# Tuning an antibody against FliK, variant by variant

The starting design is an antibody Fv directed at the flagellar hook-length control protein FliK from an unclassified Geomicrobium, possibly just one domain of it.

Target sequence: MLNYAFSVPRAGTITSISAYFSVTAALSLIGSSVTVNAQLFSSSTPNNTFTAIPGASVNLPPLTGVISLGQTLNNIVSGLSIPVTPQTRLLLVLSATSSGISLANVVEGYASAGISIS

Starting design: VH: QVQLVQSGGEVKKPGASVKVSCKASGYTFNNYGFSWVRQAPGQGLEWMGWIDLDIDEAKYAQKVQGRVSMTIDTHTSTANMELRSLRSDDTAVYYCAKEYAIFFARGEPDYRLVWGQGTTVTVSS VL: DVVMTQSPLSLPVTLGQPASISCRSSQSVVDIFGNQLLSWFQQRPGQSPRRLIYKASTRASGVPDRFSGSGSGTDFTLKISRVEAEDVGVYYCMQHVQEPPTFGGGTKVEIK

Modelled complex:
Amino acid sequence: MLNYAFSVPRAGTITSISAYFSVTAALSLIGSSVTVNAQLFSSSTPNNTFTAIPGASVNLPPLTGVISLGQTLNNIVSGLSIPVTPQTRLLLVLSATSSGISLANVVEGYASAGISIS
Amino acid sequence: QVQLVQSGGEVKKPGASVKVSCKASGYTFNNYGFSWVRQAPGQGLEWMGWIDLDIDEAKYAQKVQGRVSMTIDTHTSTANMELRSLRSDDTAVYYCAKEYAIFFARGEPDYRLVWGQGTTVTVSS
Amino acid sequence: DVVMTQSPLSLPVTLGQPASISCRSSQSVVDIFGNQLLSWFQQRPGQSPRRLIYKASTRASGVPDRFSGSGSGTDFTLKISRVEAEDVGVYYCMQHVQEPPTFGGGTKVEIK
Repeated sequence: MLNYAFSVPRAGTITSISAYFSVTAALSLIGSSVTVNAQLFSSSTPNNTFTAIPGASVNLPPLTGVISLGQTLNNIVSGLSIPVTPQTRLLLVLSATSSGISLANVVEGYASAGISIS
Repeated sequence: QVQLVQSGGEVKKPGASVKVSCKASGYTFNNYGFSWVRQAPGQGLEWMGWIDLDIDEAKYAQKVQGRVSMTIDTHTSTANMELRSLRSDDTAVYYCAKEYAIFFARGEPDYRLVWGQGTTVTVSS
Repeated sequence: DVVMTQSPLSLPVTLGQPASISCRSSQSVVDIFGNQLLSWFQQRPGQSPRRLIYKASTRASGVPDRFSGSGSGTDFTLKISRVEAEDVGVYYCMQHVQEPPTFGGGTKVEIK
């Protein structure tokens, strides 16, 4: 489940989250949609227990219709003001939810994301 | 991890209405799609419909057409299904369900399908 | 609607022996990209359904490898290589290639 985490080396404030998704399998979503989300989690102790940071997420544009191999999505959320302490562990989790009648056939792809800390 | 917690069981008379709620808790992924499935006593699973606010669409099974409404309250992360003009053959356990996937940097997504615990609706005279 | 037909309706098995459940669809469950949109569900007594298999042969996360799915087009099989006591329940196939998604009638697996 956990993709990867990184340890913050200094105190700072998280101000933005950027995310990108590249489709690796074609599929048809006629009558349904898939929304990819990037959500930031933290472990401030730090330890291996991560808790979602409220409001620290970004949705990519919804996928609908016929989804082509190699299709890409991106988005950024700015204006965040989330304080972090040194050695806080941060984890970006990219996920998707499906709607409609497809209970199992969800978009495959490569996902990446980043954050700004000032 | 998403959890779905449904409202308690209900006993209704024919002709009445019932509203079954389904609250999503844990991390909910900022996507508002839910499916509903029912199961009459001793019988199999029957799809009732789905609702998706991201595309502003709901679709209902033909057997319940005109009698069912599905809505989502985004402030409470609660899906609701109302079934009107109840008949004895609407007696069933009603389930909500939500599917999601978690993407890894490389490799296949981890697909999850979460079900509520079920809400028993009994329609009797 | 796509009709899903399961056999047998009831399958008594001896612990440790294999079990095989058949599902047939009235029309192809293959989408325009070749995906076989056929899932298998397990429902233990008194519990919500649980997905075992999706896309005909892919095990869902956390499902033991004694469960396997096979088949193509309209004919599909769920196999349990060595039945355990916890495998008691009703098994359903489901297609989601077209609306409405439809379930098979179920196969009850029980220990002899």

Numbering runs sequentially along each chain. The heavy-chain CDR-H3 loop lies along the target strand from Leu94 to Ser98, pairing backbone with backbone. CDR-H1 and CDR-H2 cover neighbouring strands, while the light chain meets loops around target Leu27 and Leu103. All structures and outcomes here are computed, and none has been checked by experiment.

## Variant 1

What is the expected effect of heavy-chain p.Phe103Tyr on binding?

Result: Essentially none is expected. The ring keeps its place among target Phe21, Leu94 and Ala111. It adds contact with target Gly109 and a hydrogen bond to the Val107 backbone, without evident benefit. The starting design remains the current lead.

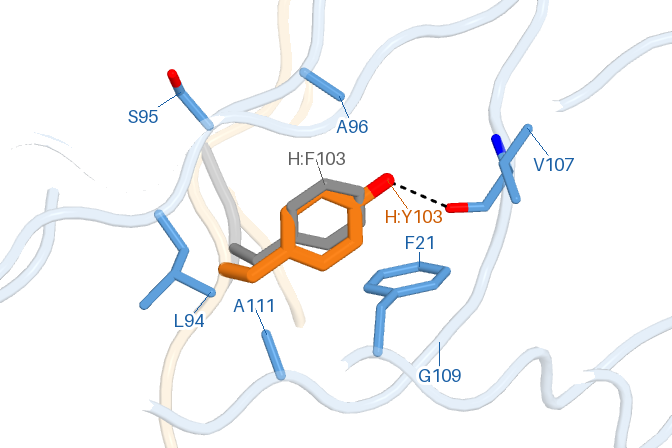
Heavy-chain p.Phe103Tyr near target Phe21, Leu94 and Val107, with the old side chain gray, the new one orange and target residues blue. The close-ups each come from a single predicted structure, whose polar contacts are dashed; the discussion ignores those that don't recur across predictions.

## Variant 2

How does heavy-chain p.Ala101Ser/p.Leu113Lys bind compared with the current lead?

Result: It is predicted to bind more weakly, with no reliable placement, and is dropped. In the lead, heavy-chain Ala101 pairs with the target Ala96 backbone and heavy-chain Leu113 touches target Leu103. Polar replacements may suit these sites poorly, but their effects cannot be separated.

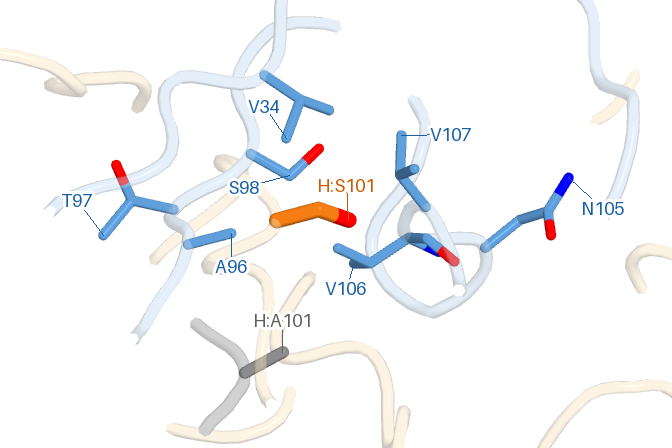
Heavy-chain p.Ala101Ser, overlaid on the earlier design's pose, near target Ala96, Thr97 and Ser98.

## Variant 3

Any binding penalty from heavy-chain p.Thr28Arg/p.Phe104Tyr/p.Tyr111Trp?

Result: None; a large gain is predicted, and this becomes the current lead. Heavy-chain Tyr111 touched only target Val106. Tryptophan also reaches target Val34, Ala96, Thr97, Ser98 and Val107, hydrogen-bonding to the Val107 backbone.

Heavy-chain position 28 has no lasting contact before or after, and position 104 trades packing against target Met1 for a graze of Leu2 and Asn3. The broader ring at 111 plausibly explains the gain, though it is not tested alone.

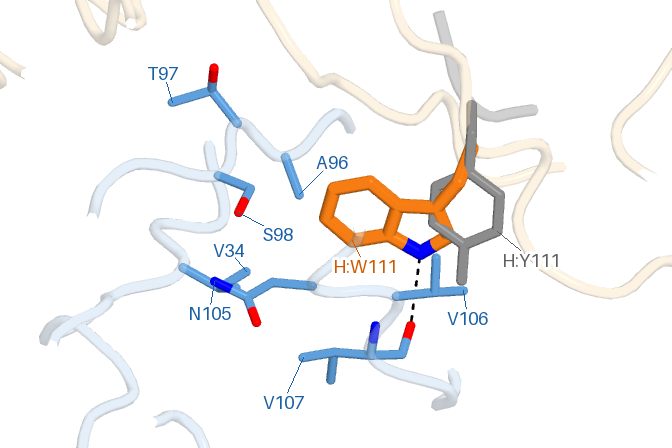
Heavy-chain p.Tyr111Trp near target Val34, Ala96, Val106 and Val107.

## Variant 4

Would heavy-chain p.Tyr27Leu/p.Asp54Arg/p.Ile55Thr strengthen the grip?

Result: No, the modelled grip is far weaker and the pose uncertain, so the lead stays. There, heavy-chain Tyr27 rests on target Phe41 and Val93, heavy-chain Ile55 meets target Pro62, and heavy-chain Asp54 makes only glancing contact. Lost nonpolar surface or the bulky arginine could be responsible.

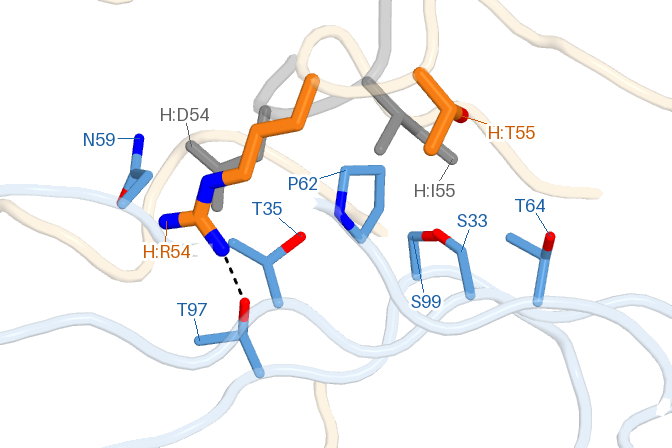
Heavy-chain p.Asp54Arg/p.Ile55Thr near target Thr35, Asn59 and Pro62.

## Variant 5

What should heavy-chain p.Asn30Ile do to binding?

Result: It is expected to diminish binding sharply and is not kept. The asparagine hydrogen-bonds to target Ser57. Isoleucine cannot, and finds no stable contact instead, suggesting that this site needs a polar partner.

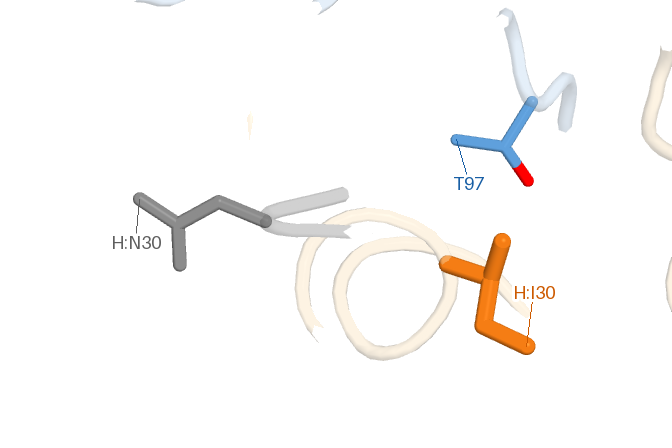
Heavy-chain p.Asn30Ile near target Thr97, with the old binder overlaid on the new pose.

## Variant 6

How does heavy-chain p.Asn30His compare with the current lead?

Result: It is predicted to bind more weakly, so asparagine stays. Histidine touches target Ser57 but loses the hydrogen bond. Polarity alone seems insufficient; the amide's size and geometry probably matter too.

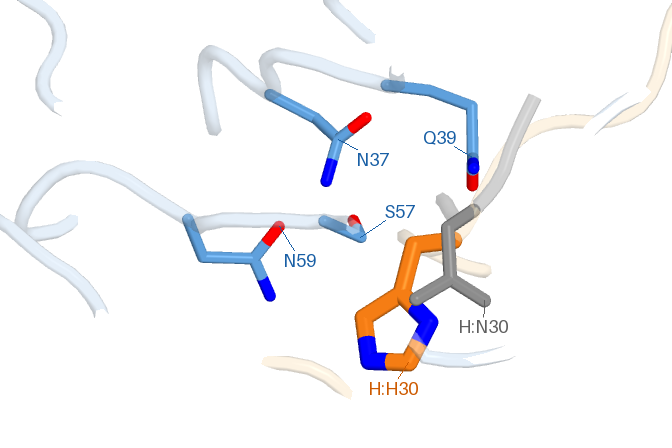
Heavy-chain p.Asn30His near target Asn37, Gln39, Ser57 and Asn59.

## Variant 7

Any binding penalty from heavy-chain p.Ile55Lys with light-chain p.Phe33Asp/p.Tyr54Met?

Result: Yes, a large predicted penalty, with no dependable pose; the lead is unchanged. In the lead, heavy-chain Ile55 meets target Pro62, light-chain Phe33 covers target Ala26, Leu27 and Val66, and light-chain Tyr54 touches target Val106. Placing charges against nonpolar patches is a likely cost, though no mutation is isolated.

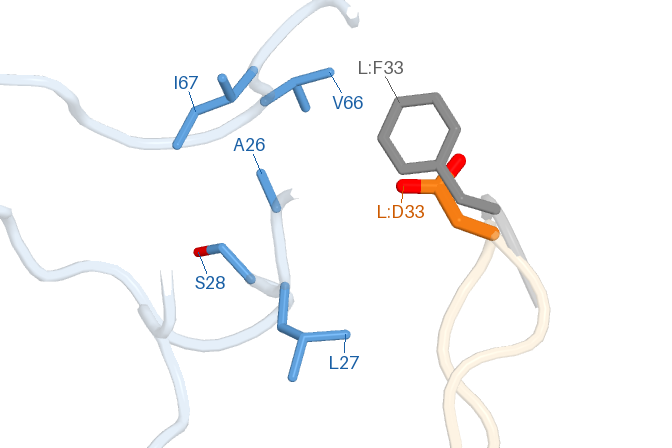
Light-chain p.Phe33Asp near target Ala26, Leu27 and Val66.

## Variant 8

Would heavy-chain p.Tyr27Arg with light-chain p.Asp31Tyr/p.Val97Phe tighten the hold?

Result: No, the computed hold is far weaker and its geometry unresolved, so it is discarded. The mutations remove the heavy-chain ring beside target Phe41 and the light-chain aspartate bonded to the target Ser28 backbone. They also add bulk where light-chain Val97 skims target Ile30. Any of these could contribute.

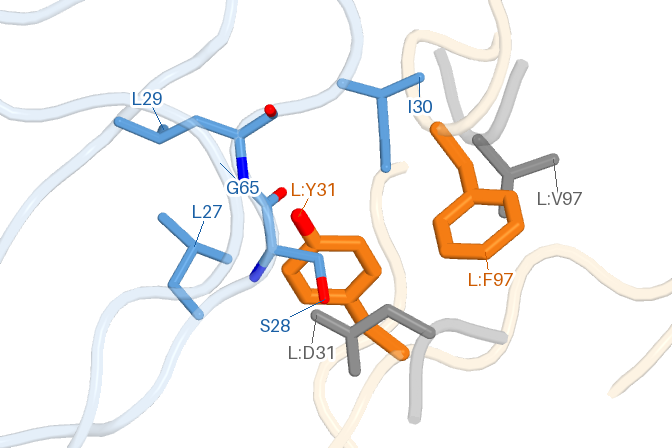
Light-chain p.Asp31Tyr/p.Val97Phe, overlaid on the earlier design's pose, near target Leu27, Ser28 and Ile30.

## Variant 9

What effect on binding is expected from heavy-chain p.Glu99Thr?

Result: A steep decline is expected, so glutamate stays. It hydrogen-bonds to the backbone of target Ala104 and Asn105. Threonine keeps the backbone pairing with target Ser98 but bonds to the Leu103 backbone instead. It is probably too short to hold the loop in the same way.

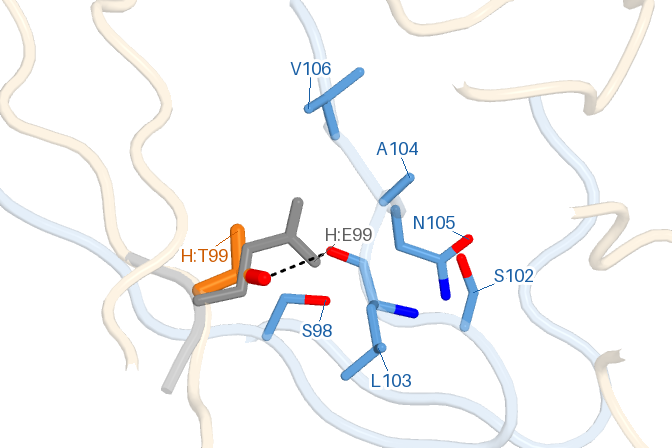
Heavy-chain p.Glu99Thr near target Ser98, Leu103, Ala104 and Asn105.

## Variant 10

How does heavy-chain p.Tyr104Asp bind relative to the current lead?

Result: It is predicted to bind more tightly and becomes the current lead. Both side chains merely brush target Leu2 and Asn3, so local contacts do not explain the gain. Elsewhere, hydrogen bonds appear from heavy-chain Asn31 and Asp54 to target Thr35, and from heavy-chain Asp52 to target Ser33.

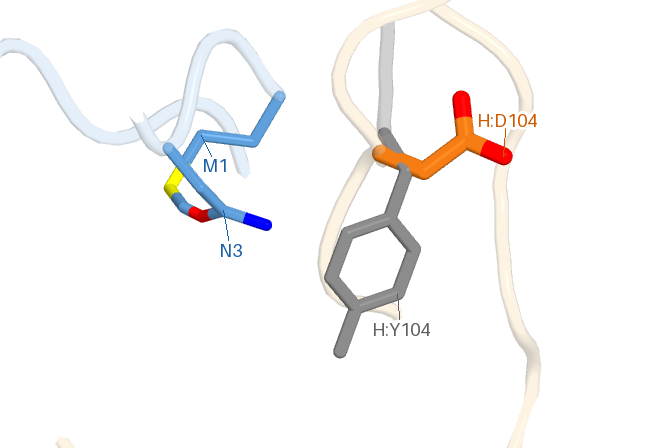
Heavy-chain p.Tyr104Asp near target Met1 and Asn3.

## Variant 11

Any binding penalty from heavy-chain p.Phe29Met?

Result: No clear penalty is predicted, and no bonus either, so phenylalanine stays. Its ring lies against target Ser95 and Thr97, which methionine only grazes. A salt bridge from light-chain Lys55 to target Glu108 also disappears, apparently at little cost.

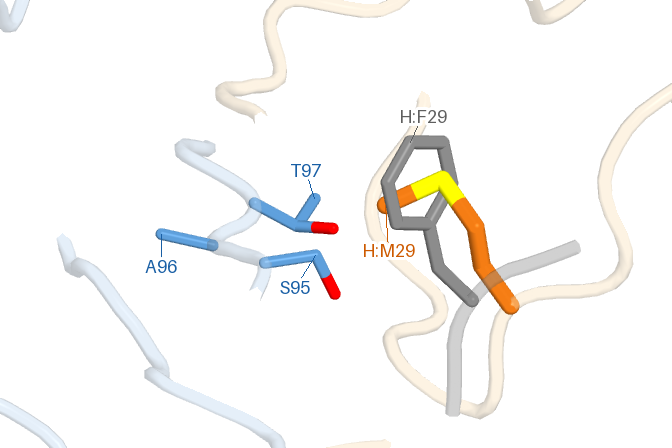
Heavy-chain p.Phe29Met near target Ser95, Ala96 and Thr97.

## Variant 12

Would heavy-chain p.Tyr32Phe/p.Asp54Thr strengthen the grip?

Result: Yes, it strengthens predicted binding and becomes the current lead. Heavy-chain position 32 has no persistent target contact with either ring. At 54, threonine packs against target Thr35 in place of aspartate's hydrogen bond, and heavy-chain Glu99 gains a hydrogen bond to target Ser98. A neutral, branched side chain may fit better beside Thr35, but the mutations share the credit.

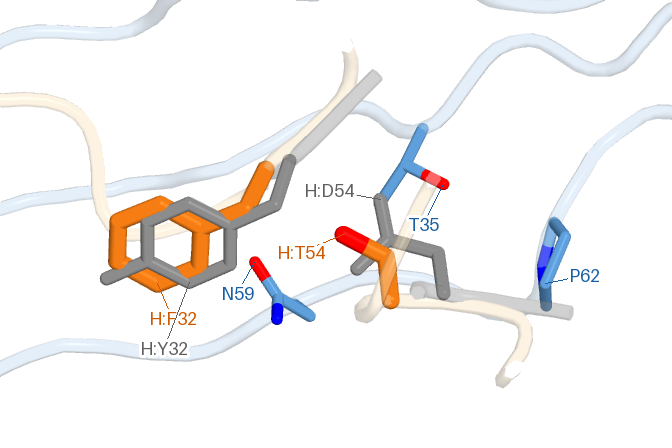
Heavy-chain p.Tyr32Phe/p.Asp54Thr with target Thr35, Asn59 and Pro62.

## Variant 13

What is the expected effect of heavy-chain p.Thr54Asn with light-chain p.His96Asn?

Result: Binding is expected to diminish, and the lead stands. Heavy-chain Asn54 swaps packing against target Thr35 for a hydrogen bond. Light-chain Asn96 bonds to target Asn105, giving up histidine's contacts with Ser102 and Ala104. The new bonds apparently fail to repay what is lost.

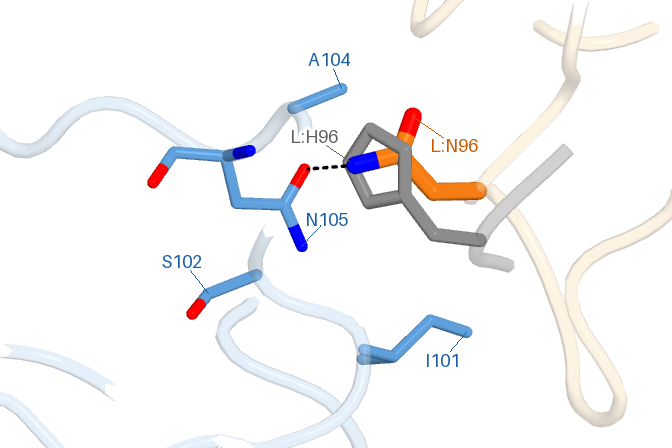
Light-chain p.His96Asn near target Ser102, Ala104 and Asn105.

## Variant 14

How does heavy-chain p.Ile102Ser with light-chain p.Phe33Ile/p.Leu37Phe compare with the current lead?

Result: It is modelled to bind more weakly and is set aside. Heavy-chain position 102 remains marginal, light-chain Ile33 keeps the ring's partners and adds target Ser28, and light-chain Phe37 presses closer to target Leu27. These contacts do not explain the decline, although some packing is lost elsewhere.

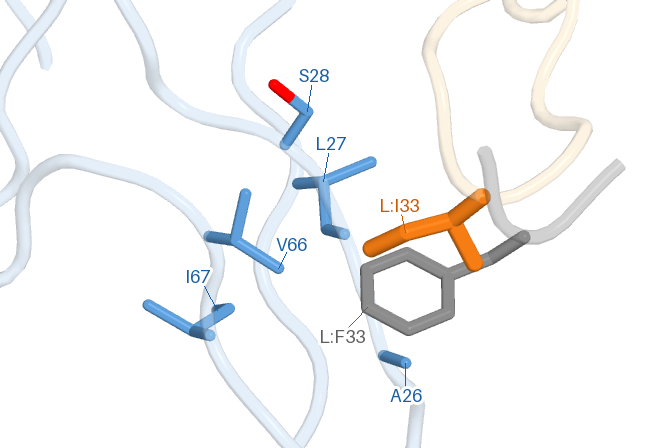
Light-chain p.Phe33Ile near target Ala26, Leu27, Ser28 and Val66.

## Variant 15

Any binding penalty from heavy-chain p.Asn30Thr/p.Asp104Phe/p.Leu113Val?

Result: Yes, a severe one is predicted, and the lead stays. Heavy-chain Thr30 abandons hydrogen bonds to target Gln39 and Ser57, turning to Asn37 and Thr97. Heavy-chain Val113 loses target Leu103, and heavy-chain Phe104 makes only faint contact. The loss fits earlier results at position 30, but all three mutations may contribute.

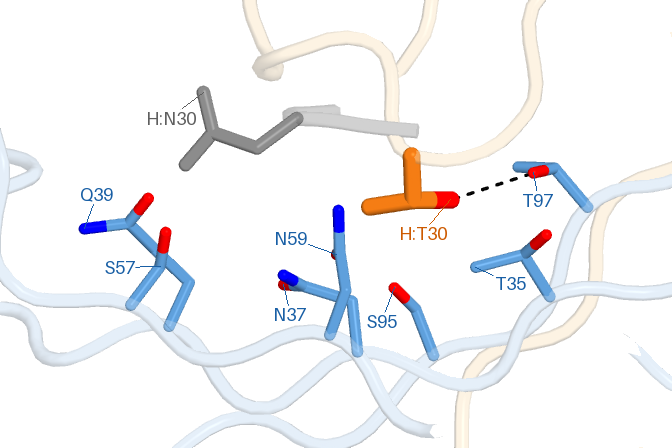
Heavy-chain p.Asn30Thr near target Asn37, Gln39, Ser57 and Thr97.

## Variant 16

Would heavy-chain p.Phe29Leu with light-chain p.His96Asn improve the grip?

Result: No, it weakens the predicted grip and is not adopted. Heavy-chain Leu29 keeps target Thr97 but loses Ser95. Light-chain Asn96 retains the hydrogen bond to target Ser102 but not histidine's packing. Either loss could matter.

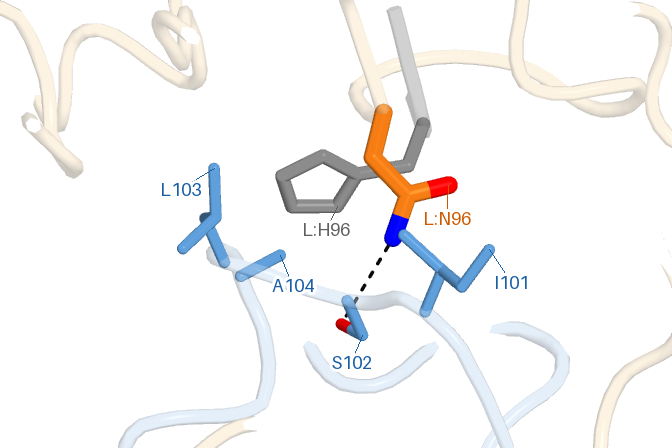
Light-chain p.His96Asn near target Ser102, Leu103 and Ala104.

## Variant 17

What should light-chain p.His96Asn alone do to binding?

Result: It is expected to diminish binding, so histidine stays. Asparagine still bonds to and touches target Ser102 but loses Ala104, as in variants 13 and 16. In all three, the bond from heavy-chain Asn30 to target Ser57 also disappears. The histidine ring probably helps seat the antibody against this loop.

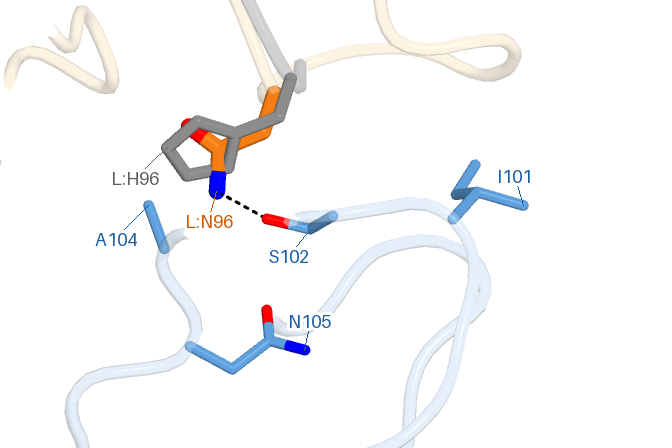
Light-chain p.His96Asn near target Ile101, Ser102 and Ala104.

## Which design is best overall?

Variant 12, carrying heavy-chain p.Thr28Arg/p.Tyr32Phe/p.Asp54Thr/p.Phe104Asp/p.Tyr111Trp, is predicted to bind far better than the starting design, with a confidently modelled interface.

Final design: VH: QVQLVQSGGEVKKPGASVKVSCKASGYRFNNFGFSWVRQAPGQGLEWMGWIDLTIDEAKYAQKVQGRVSMTIDTHTSTANMELRSLRSDDTAVYYCAKEYAIFDARGEPDWRLVWGQGTTVTVSS VL: DVVMTQSPLSLPVTLGQPASISCRSSQSVVDIFGNQLLSWFQQRPGQSPRRLIYKASTRASGVPDRFSGSGSGTDFTLKISRVEAEDVGVYYCMQHVQEPPTFGGGTKVEIK

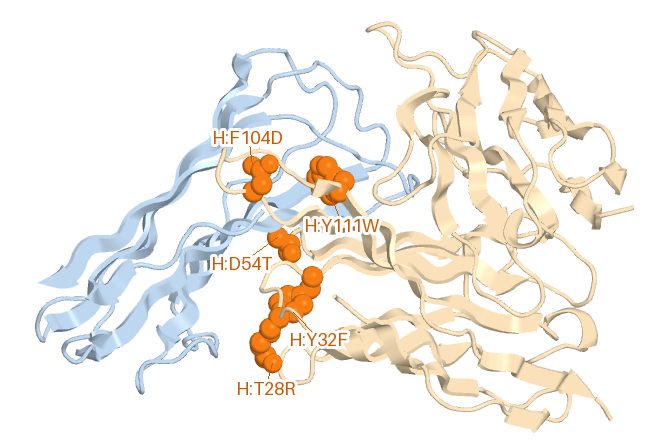
The final complex, with the target pale blue, the binder pale orange and side chains that differ from the start as orange spheres.

## What does this target want from a binder?

The predictions favor a CDR-H3 paired with the target's Leu94–Ser98 strand and flanked by aromatic rings: phenylalanine or tyrosine at heavy-chain 103, and tryptophan at 111, though the latter arrives with other mutations.

Single mutations support three specific polar residues: heavy-chain Asn30 for target Ser57, heavy-chain Glu99 for the Ala104–Asn105 backbone, and light-chain His96 for Ser102 and Ala104. At heavy-chain 104, which hardly engages the target, aspartate is preferred to tyrosine.

On evidence from combined mutations only, the predictions also favor threonine at heavy-chain 54 and hydrophobic surface at heavy-chain 27, 55 and 113 and light-chain 33. They argue against putting charges on those hydrophobic sites, shortening Glu99, or assuming that an extra hydrogen bond means a better design.